# Mutating a minibinder against ganglioside GM2 activator

The target was ganglioside GM2 activator from Polypedilum vanderplanki.

Target sequence: MLLHLLLLILFSLNLASPDGIFQSSGSGQHFEVSVDHFEILYEDKSLSEWIIKIRRVNKTRAIFGKVLVHVPYGNDYKVGLKVLKKQGGEYRYLPYRFPNTPFCDAAATDKYIYPEIVKNSDLPDDMKKNCPLEIGNYTLNGIIPNTENAPKIILPSGEYSAEVSFYNSEDKITSTFRFYATIINV

Starting binder sequence: MKFLEVEIKNEQDYQDAVLAIHAKFAELKDDPGETGLSEGELEEILDEYLREIERQREEARERARR

In silico complex, binder last:
């Protein structure tokens, strides 16, 4: 779910040239994403705790860790996403954000990333039917971003960060964390 | 239906927003998913986004002149 929001931002960041470029319809155009690290900016540990490590697995990097859920997460929680891009040695916020989306709805509609999370975790596979996410300790066991099913969009190569924030029913932030990744057009 | 929320404070923001808006609508045009929007409806919404960021661009330019 959270990685879906990250990849949606990353999938949407390319313009055709000023001349109106023809896209090859017969070629799979993909970008590659390499997760660099993870950072917690704020976390109300009474609600959840994210214990994430990025480790090398063969020739790539994968997400490992635990997500400790201390209260049920339903659609009374919302998730929002901002994107940063490294420019001139600093990460700067891009001037857009994805609207805050109820948690179960975001996870249930994700066609690209939540399926990959489910493959490598004990998180529920159908958040429409398994809403709310119940109290529990969930294990992430080697999630690798998979662009195979991603839309055919060319993104500018660069270093990006997805800043994910959770909001309670009163629209107050309860946690904020960042995933850092490098995008390479192929 | 909101796909992006945009705030333009300067000229660089405008250029980044134009990029993001076009990229998002190219994605939606290729795979509309559950939006139910026709290509024509997507173009209308795209135009609304572009007009709004142009308005914010002009406001930012006016602020910079003071």
């Amino acid at each position: 779910m959270l990685l879906h929001l990250l990849l949606l931002i990353l999938f949407s960041l390319n313009l055709a040239s000023p001349d109106g470029i023809f896209q090859s319809s017969g070629s799979g155009q993909h970008f590659e994403v390499s997760v660099d690290h993870f950072e917690i900016l704020y976390e109300d540990k009474s609600l959840s705790e994210w214990i994430i490590k990025i480790r090398r697995v063969n020739k790539t990097r994968a997400i490992f860790g635990k997500v400790l859920v201390h209260v049920p997460y339903g659609n009374d929680y919302k998730v929002g996403l901002k994107v940063l891009k490294k420019q001139g040695g600093e990460y700067r916020y891009l001037p857009y954000r994805f609207p805050n989306t109820p948690f179960c709805d975001a996870a249930a509609t994700d066609k690209y990333i939540y399926p990959e999370i489910v493959k490598n975790s004990d998180l529920p596979d159908d958040m429409k039917k398994n809403c709310p996410l119940e109290i529990g300790n969930y294990t992430l066991n080697g999630i690798i971003p998979n662009t195979e099913n991603a839309p055919k969009i060319i993104l500018p190569s660069g270093e990006y960060s997805a800043e994910v924030s959770f909001y309670n029913s009163e629209d107050k932030i309860t946690s904020t964390f960042r995933f850092y990744a490098t995008i390479i057009n192929v | 239906m909101k796909f992006l929320e945009v705030e333009i404070k300067n000229e660089q923001d405008y250029q980044d927003a134009v990029l993001a808006i076009h990229a998002k609508f190219a994605e939606l045009k290729d795979d509309p998913g559950e939006t139910g929007l026709s290509e024509g409806e997507l173009e209308e919404i795209l135009d609304e986004y572009l007009r709004e960021i142009e308005r914010q661009r002009e406001e930012a330019r006016e602020r910079a002149r003071r």

All structures and binding effects here were computed, not measured.

## The binder's N-terminal loop and first helix

Against the starting design, our first template, E7R+A17E likely lost on binding. This trial reversed a charge in the binder's N-terminal loop and added an acid to its first helix. Neither version could be placed reliably on the target, so no contacts explained the loss.

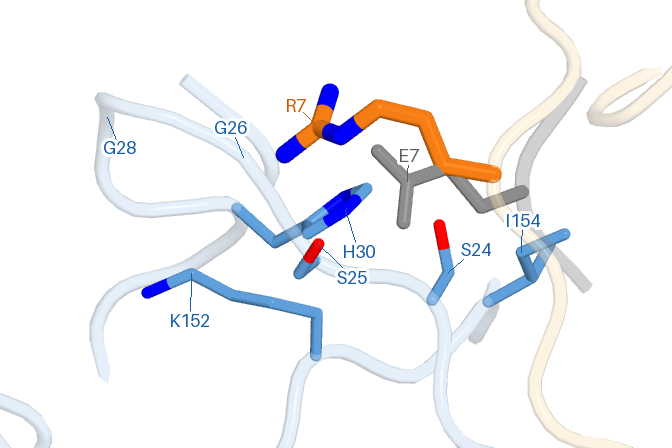
E7R overlaid near target H30, K152 and I154, with the old side chain gray, the new one orange and target residues blue. Each close-up shows one of several predicted models, with close polar atoms joined by dashes; the discussion ignores those that don't recur across predictions.

The next variant, F3Y+E5I, gave a predicted loss of affinity. It added a hydroxyl to one loop residue and replaced a nearby acid with a branched hydrophobic side chain. Its position on the target stayed uncertain, and it was dropped.

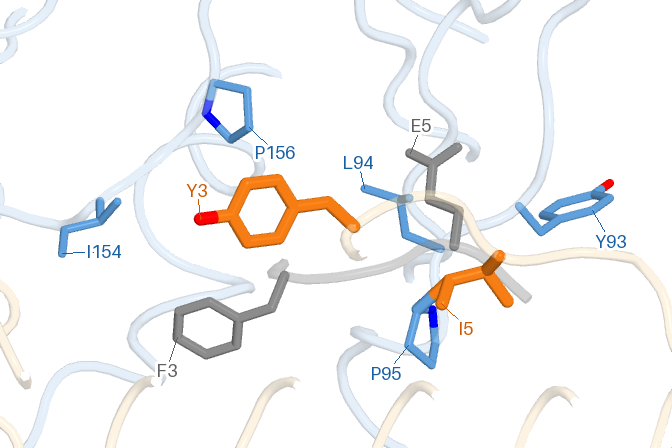
F3Y+E5I overlaid near target Y93, L94, P95, I154 and P156.

With D13E+E27R, predicted binding went down. Both mutations were in the first helix, one lengthening an acid and the other reversing a charge. Again there was no dependable interface to interpret, and the template stayed.

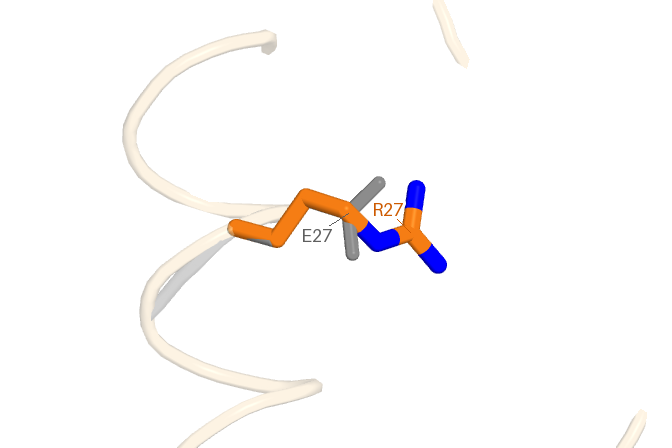
E27R in an overlay, with no target residue close enough to draw.

What E7Y+H22F did, basically, was leave predicted binding about where it was. This variant did settle onto the target, where binder Y7 made a backbone-to-backbone hydrogen bond with target P95 and rested against R97. The binder's new F22 found no lasting partner. Neither mutation was kept.

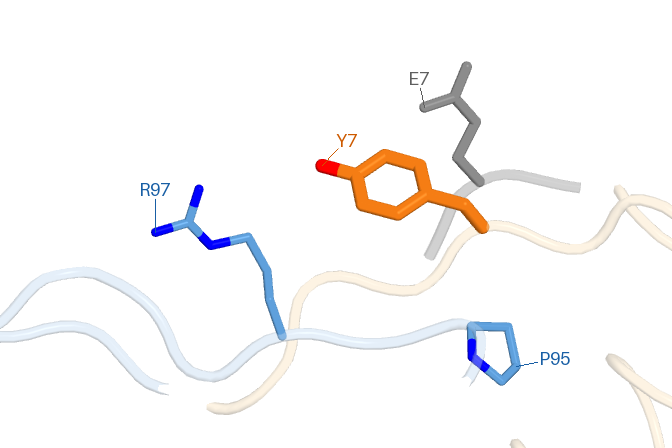
E7Y with target P95 and R97.

Swapped into the template, L19F impaired predicted binding. The helix position stayed hydrophobic but took on a bulkier, more rigid side chain. With no trustworthy placement before or after, the cause was unclear, and leucine stayed.

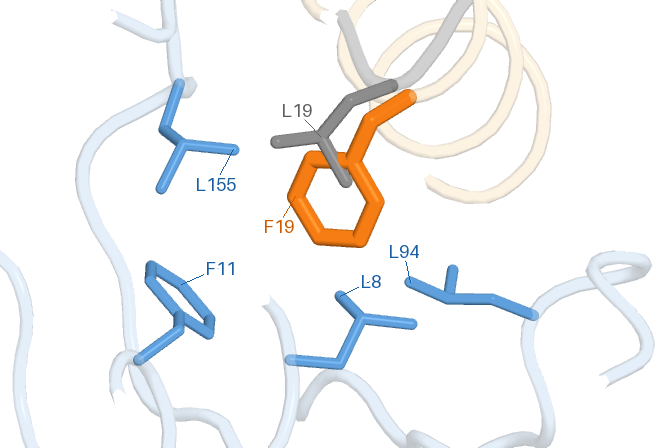
L19F overlaid near target L8, F11, L94 and L155.

## Binder helix positions 17 and 27

Following A17G, predicted affinity increased, and the variant became the template. The binder now had a defined position, with G17 just grazing target P95. Glycine usually destabilizes a helix, so the benefit may have come from removing a methyl group that hindered a close approach.

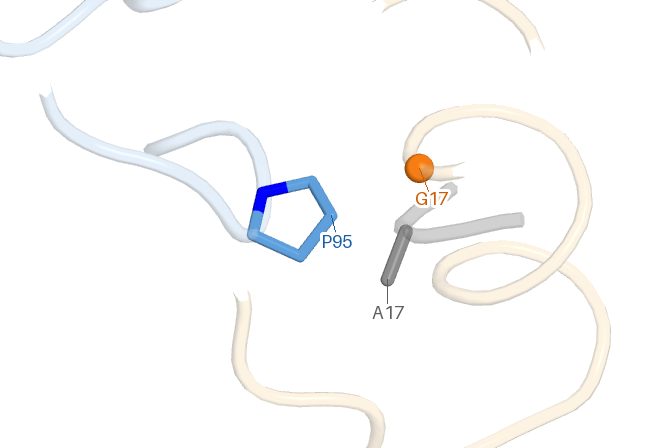
A17G with target P95.

Against this template, K9R+E27F likely won on binding by a wide margin, and both mutations were carried forward. In the binder's loop, K9 had made no consistent contact, and R9 only brushed target Y93. In the helix, E27 had lain against target Y112 and P151. F27 kept those partners, reached F11, A150 and I153, and formed a hydrogen bond to Y112 involving the backbone.

An aromatic ring plausibly suited this largely nonpolar patch better than a carboxylate, which is costly to strip of water, though the trial did not separate the two mutations. Nearby, binder D30 gained a backbone hydrogen bond to target K111 and contact with P151, while binder E34 traded a salt bridge with target K128 for contact with T109.

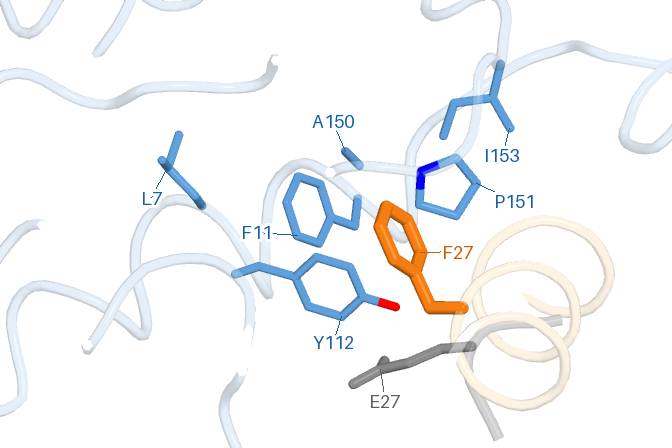
E27F with target F11, Y112, A150, P151 and I153.

The variant F3L+F27V gave a large predicted loss of affinity and was discarded. Binder position 3 skimmed target F98 and P99 with either side chain, but V27 retained only P151 from the phenylalanine's patch. The binder shifted, losing the contact between its K24 and target F98 and the backbone bond from D30 to target K111. Valine was probably too short to fill the site, although F3L may have contributed.

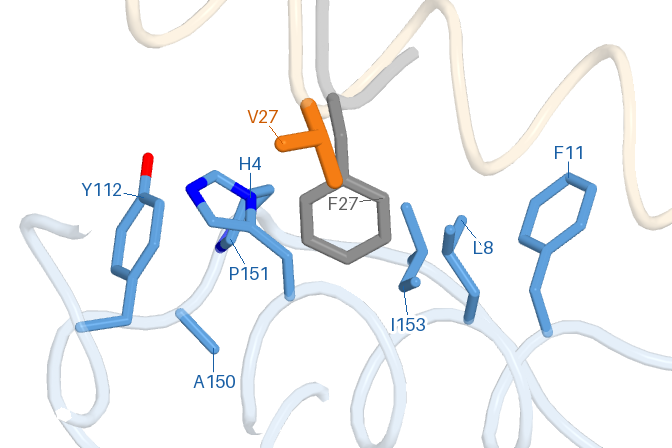
F27V with target F11, Y112, A150, P151 and I153.

## Around target Y96, F98 and K111

With L4I+A20G, predicted binding went up, and the pair entered the template. Binder I4 lay against target Y96 and F98, as L4 had, while helix position 20 went from resting on Y96 to scarcely reaching it. The binder moved, bringing its D16 onto target L94 and taking its L19 from target A16 to I154 and P156. Removing the methyl at position 20 may have let the helix reseat, but neither mutation was tested alone.

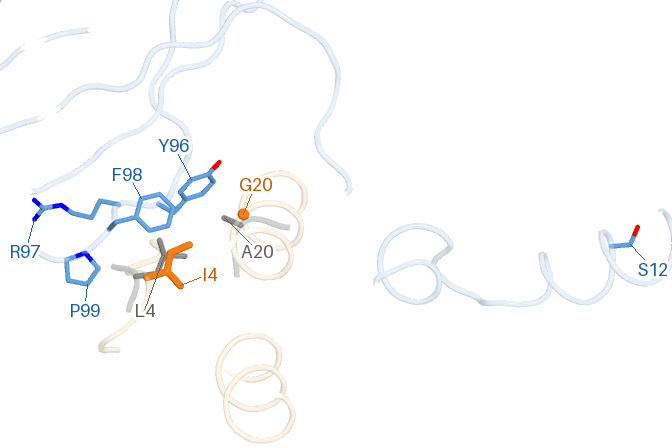
L4I+A20G with target Y96, R97, F98 and P99.

What I4L+D30A did was reduce predicted binding, so the template stood. Position 4 again kept its aromatic partners. Binder D30 had made a salt bridge and a backbone hydrogen bond with target K111, plus a hydrogen bond to Y112. Alanine lost these and held only the contact with P151.

Binder D31 picked up a salt bridge to target K111, but binder L19 came away from I154 and P156. Losing the aspartate's polar network was a plausible cause, though the return to leucine could also have mattered.

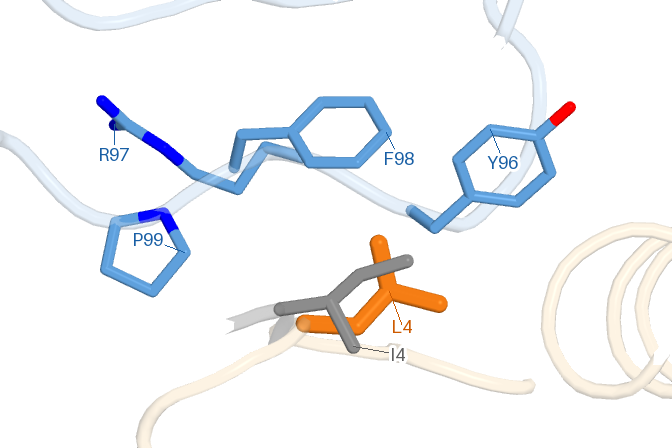
I4L with target Y96, R97, F98 and P99.

## Around target P95, I153 and I154

Swapped into the template, A23I+E34L severely impaired predicted binding and was rejected. Binder A23 had nestled against target I153, while E34, in the loop after the helix, had been at the edge of T109. The variant could no longer be placed reliably. Isoleucine may have been too bulky for a spot where a methyl group already reached the target, but E34L could not be ruled out.

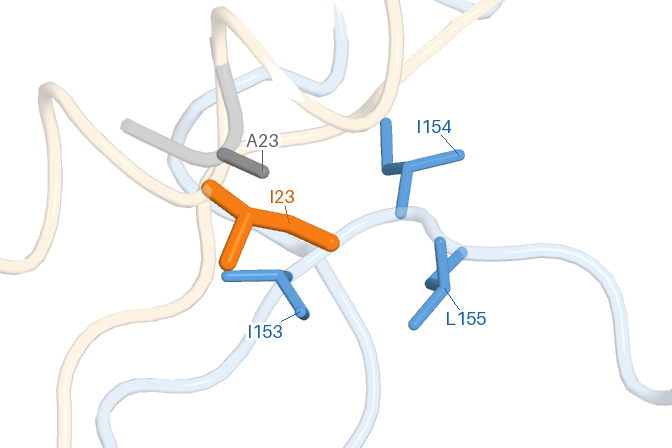
A23I on the template's pose, with target I153, I154 and L155.

Following E7R alone, predicted affinity decreased sharply, so glutamate stayed. Binder E7 had shared a backbone hydrogen bond with target P95, whereas R7 held no consistent contact. The binder shifted, taking its D16 off target L94 and its L19 off I154 and P156.

A backbone bond needs no particular side chain, and tyrosine had made the same one earlier. Arginine's positive charge may instead have been unwelcome near target R97.

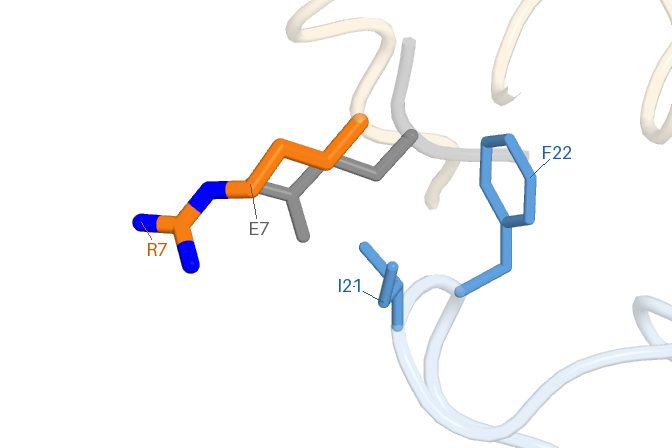
E7R overlaid near target I21 and F22.

Against the template, L19E+A23I likely lost heavily on binding and was set aside. Binder L19 had rested on target I154 and P156, with A23 on I153 a helical turn away. The variant brought both charge and bulk to this nonpolar stretch and had no well-defined position, leaving each mutation's share unclear.

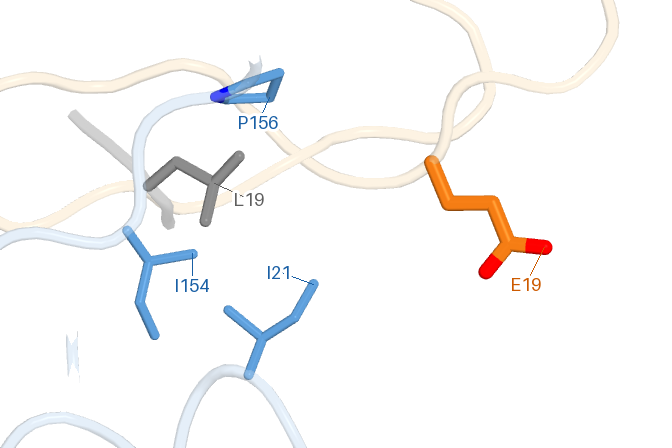
L19E on the template's pose, with target I21, I154 and P156.

On its own, L19E gave a large predicted loss of affinity and was also dropped. Binder E19 lost target I154 and only grazed P156, consistent with a carboxylate being a poor match for hydrocarbon side chains. As the binder shifted, its H22 left target F22, its F27 left A150, and its D30 lost the backbone bond to K111. New polar bonds from binder D31 to target K111 and Y112 evidently did not compensate.

This variant could still be placed on the target, suggesting that A23I had done additional damage in the previous trial.

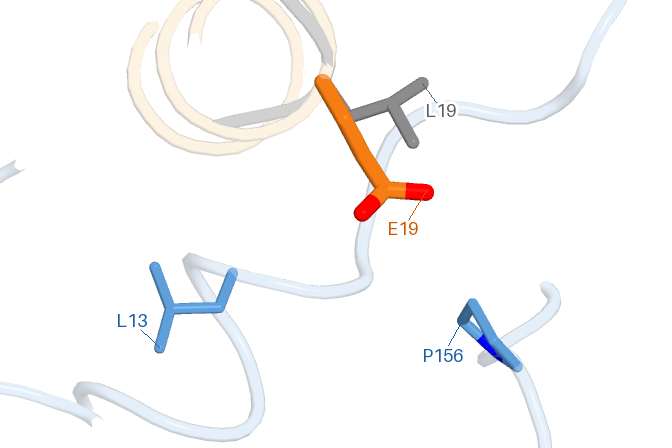
L19E overlaid near target L13 and P156.

With I4L+A23I, predicted binding went down steeply, and the template held. The contacts of binder I4 with target Y96 and F98, and of binder A23 with I153, gave way to an uncertain arrangement. Leucine at position 4 had fitted in earlier designs, while every variant carrying A23I had lacked a clear placement. That pointed to crowding at position 23.

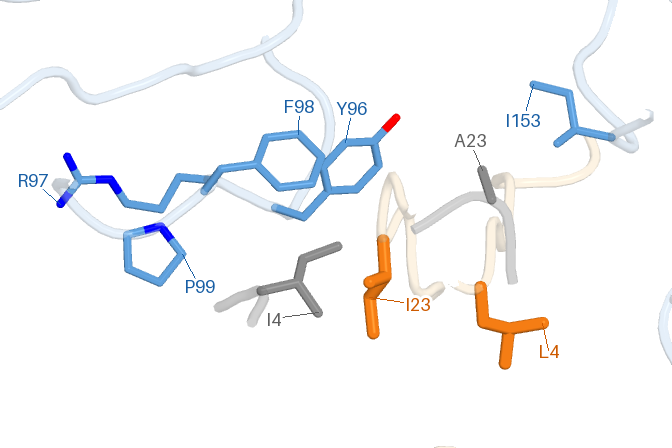
I4L+A23I on the template's pose, with target Y96, F98 and I153.

What L19F did to this template was greatly reduce predicted binding, and it was not kept. Leucine had fitted against target I154 and P156, but with phenylalanine the binder had no reliable position. Taken with L19E and the earlier L19F trial, this suggested that the site needed a suitable size and shape as well as a nonpolar side chain.

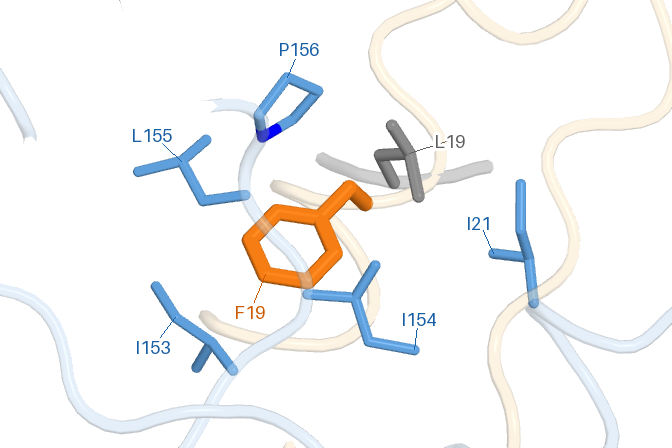
L19F on the template's pose, with target I153, I154, L155 and P156.

## What this target wants from a binder

The best design carried L4I, K9R, A17G, A20G and E27F. It was predicted to bind far better than the start, with a confidently modelled interface.

Final binder sequence: MKFIEVEIRNEQDYQDGVLGIHAKFAFLKDDPGETGLSEGELEEILDEYLREIERQREEARERARR

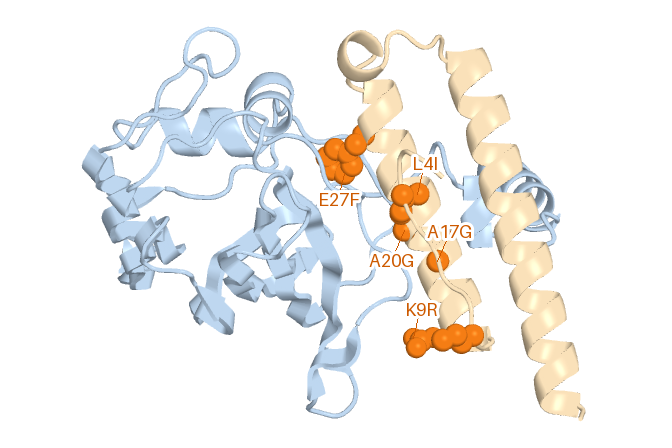
The final complex, with the target pale blue, the binder pale orange and the side chains that differ from the start as orange spheres.

Along the binder's first helix, the predictions favor a large aromatic at position 27 against target F31, Y112, A150, P151 and I153, and an aspartate at 30 bonding to K111 and Y112. They favor leucine at 19 against target I154 and P156, and a small alanine at 23 against I153. Glycine is favored at 17 and, at least alongside I4, at 20. Binder V18 and H22 add contact with target F22, and binder D13 and D16 with P95.

In the binder's N-terminal loop, the models favor a branched hydrophobic residue at position 4 against target Y96 and F98. Binder E5 and E7 make backbone hydrogen bonds with target R97 and P95, respectively, and E5 adds a salt bridge to R97.

The predictions argue against arginine at binder position 7 and against glutamate or phenylalanine at 19. They also discourage extra bulk at 23, a smaller side chain at 27 and removal of the acid at 30, although those changes were only tried alongside other mutations.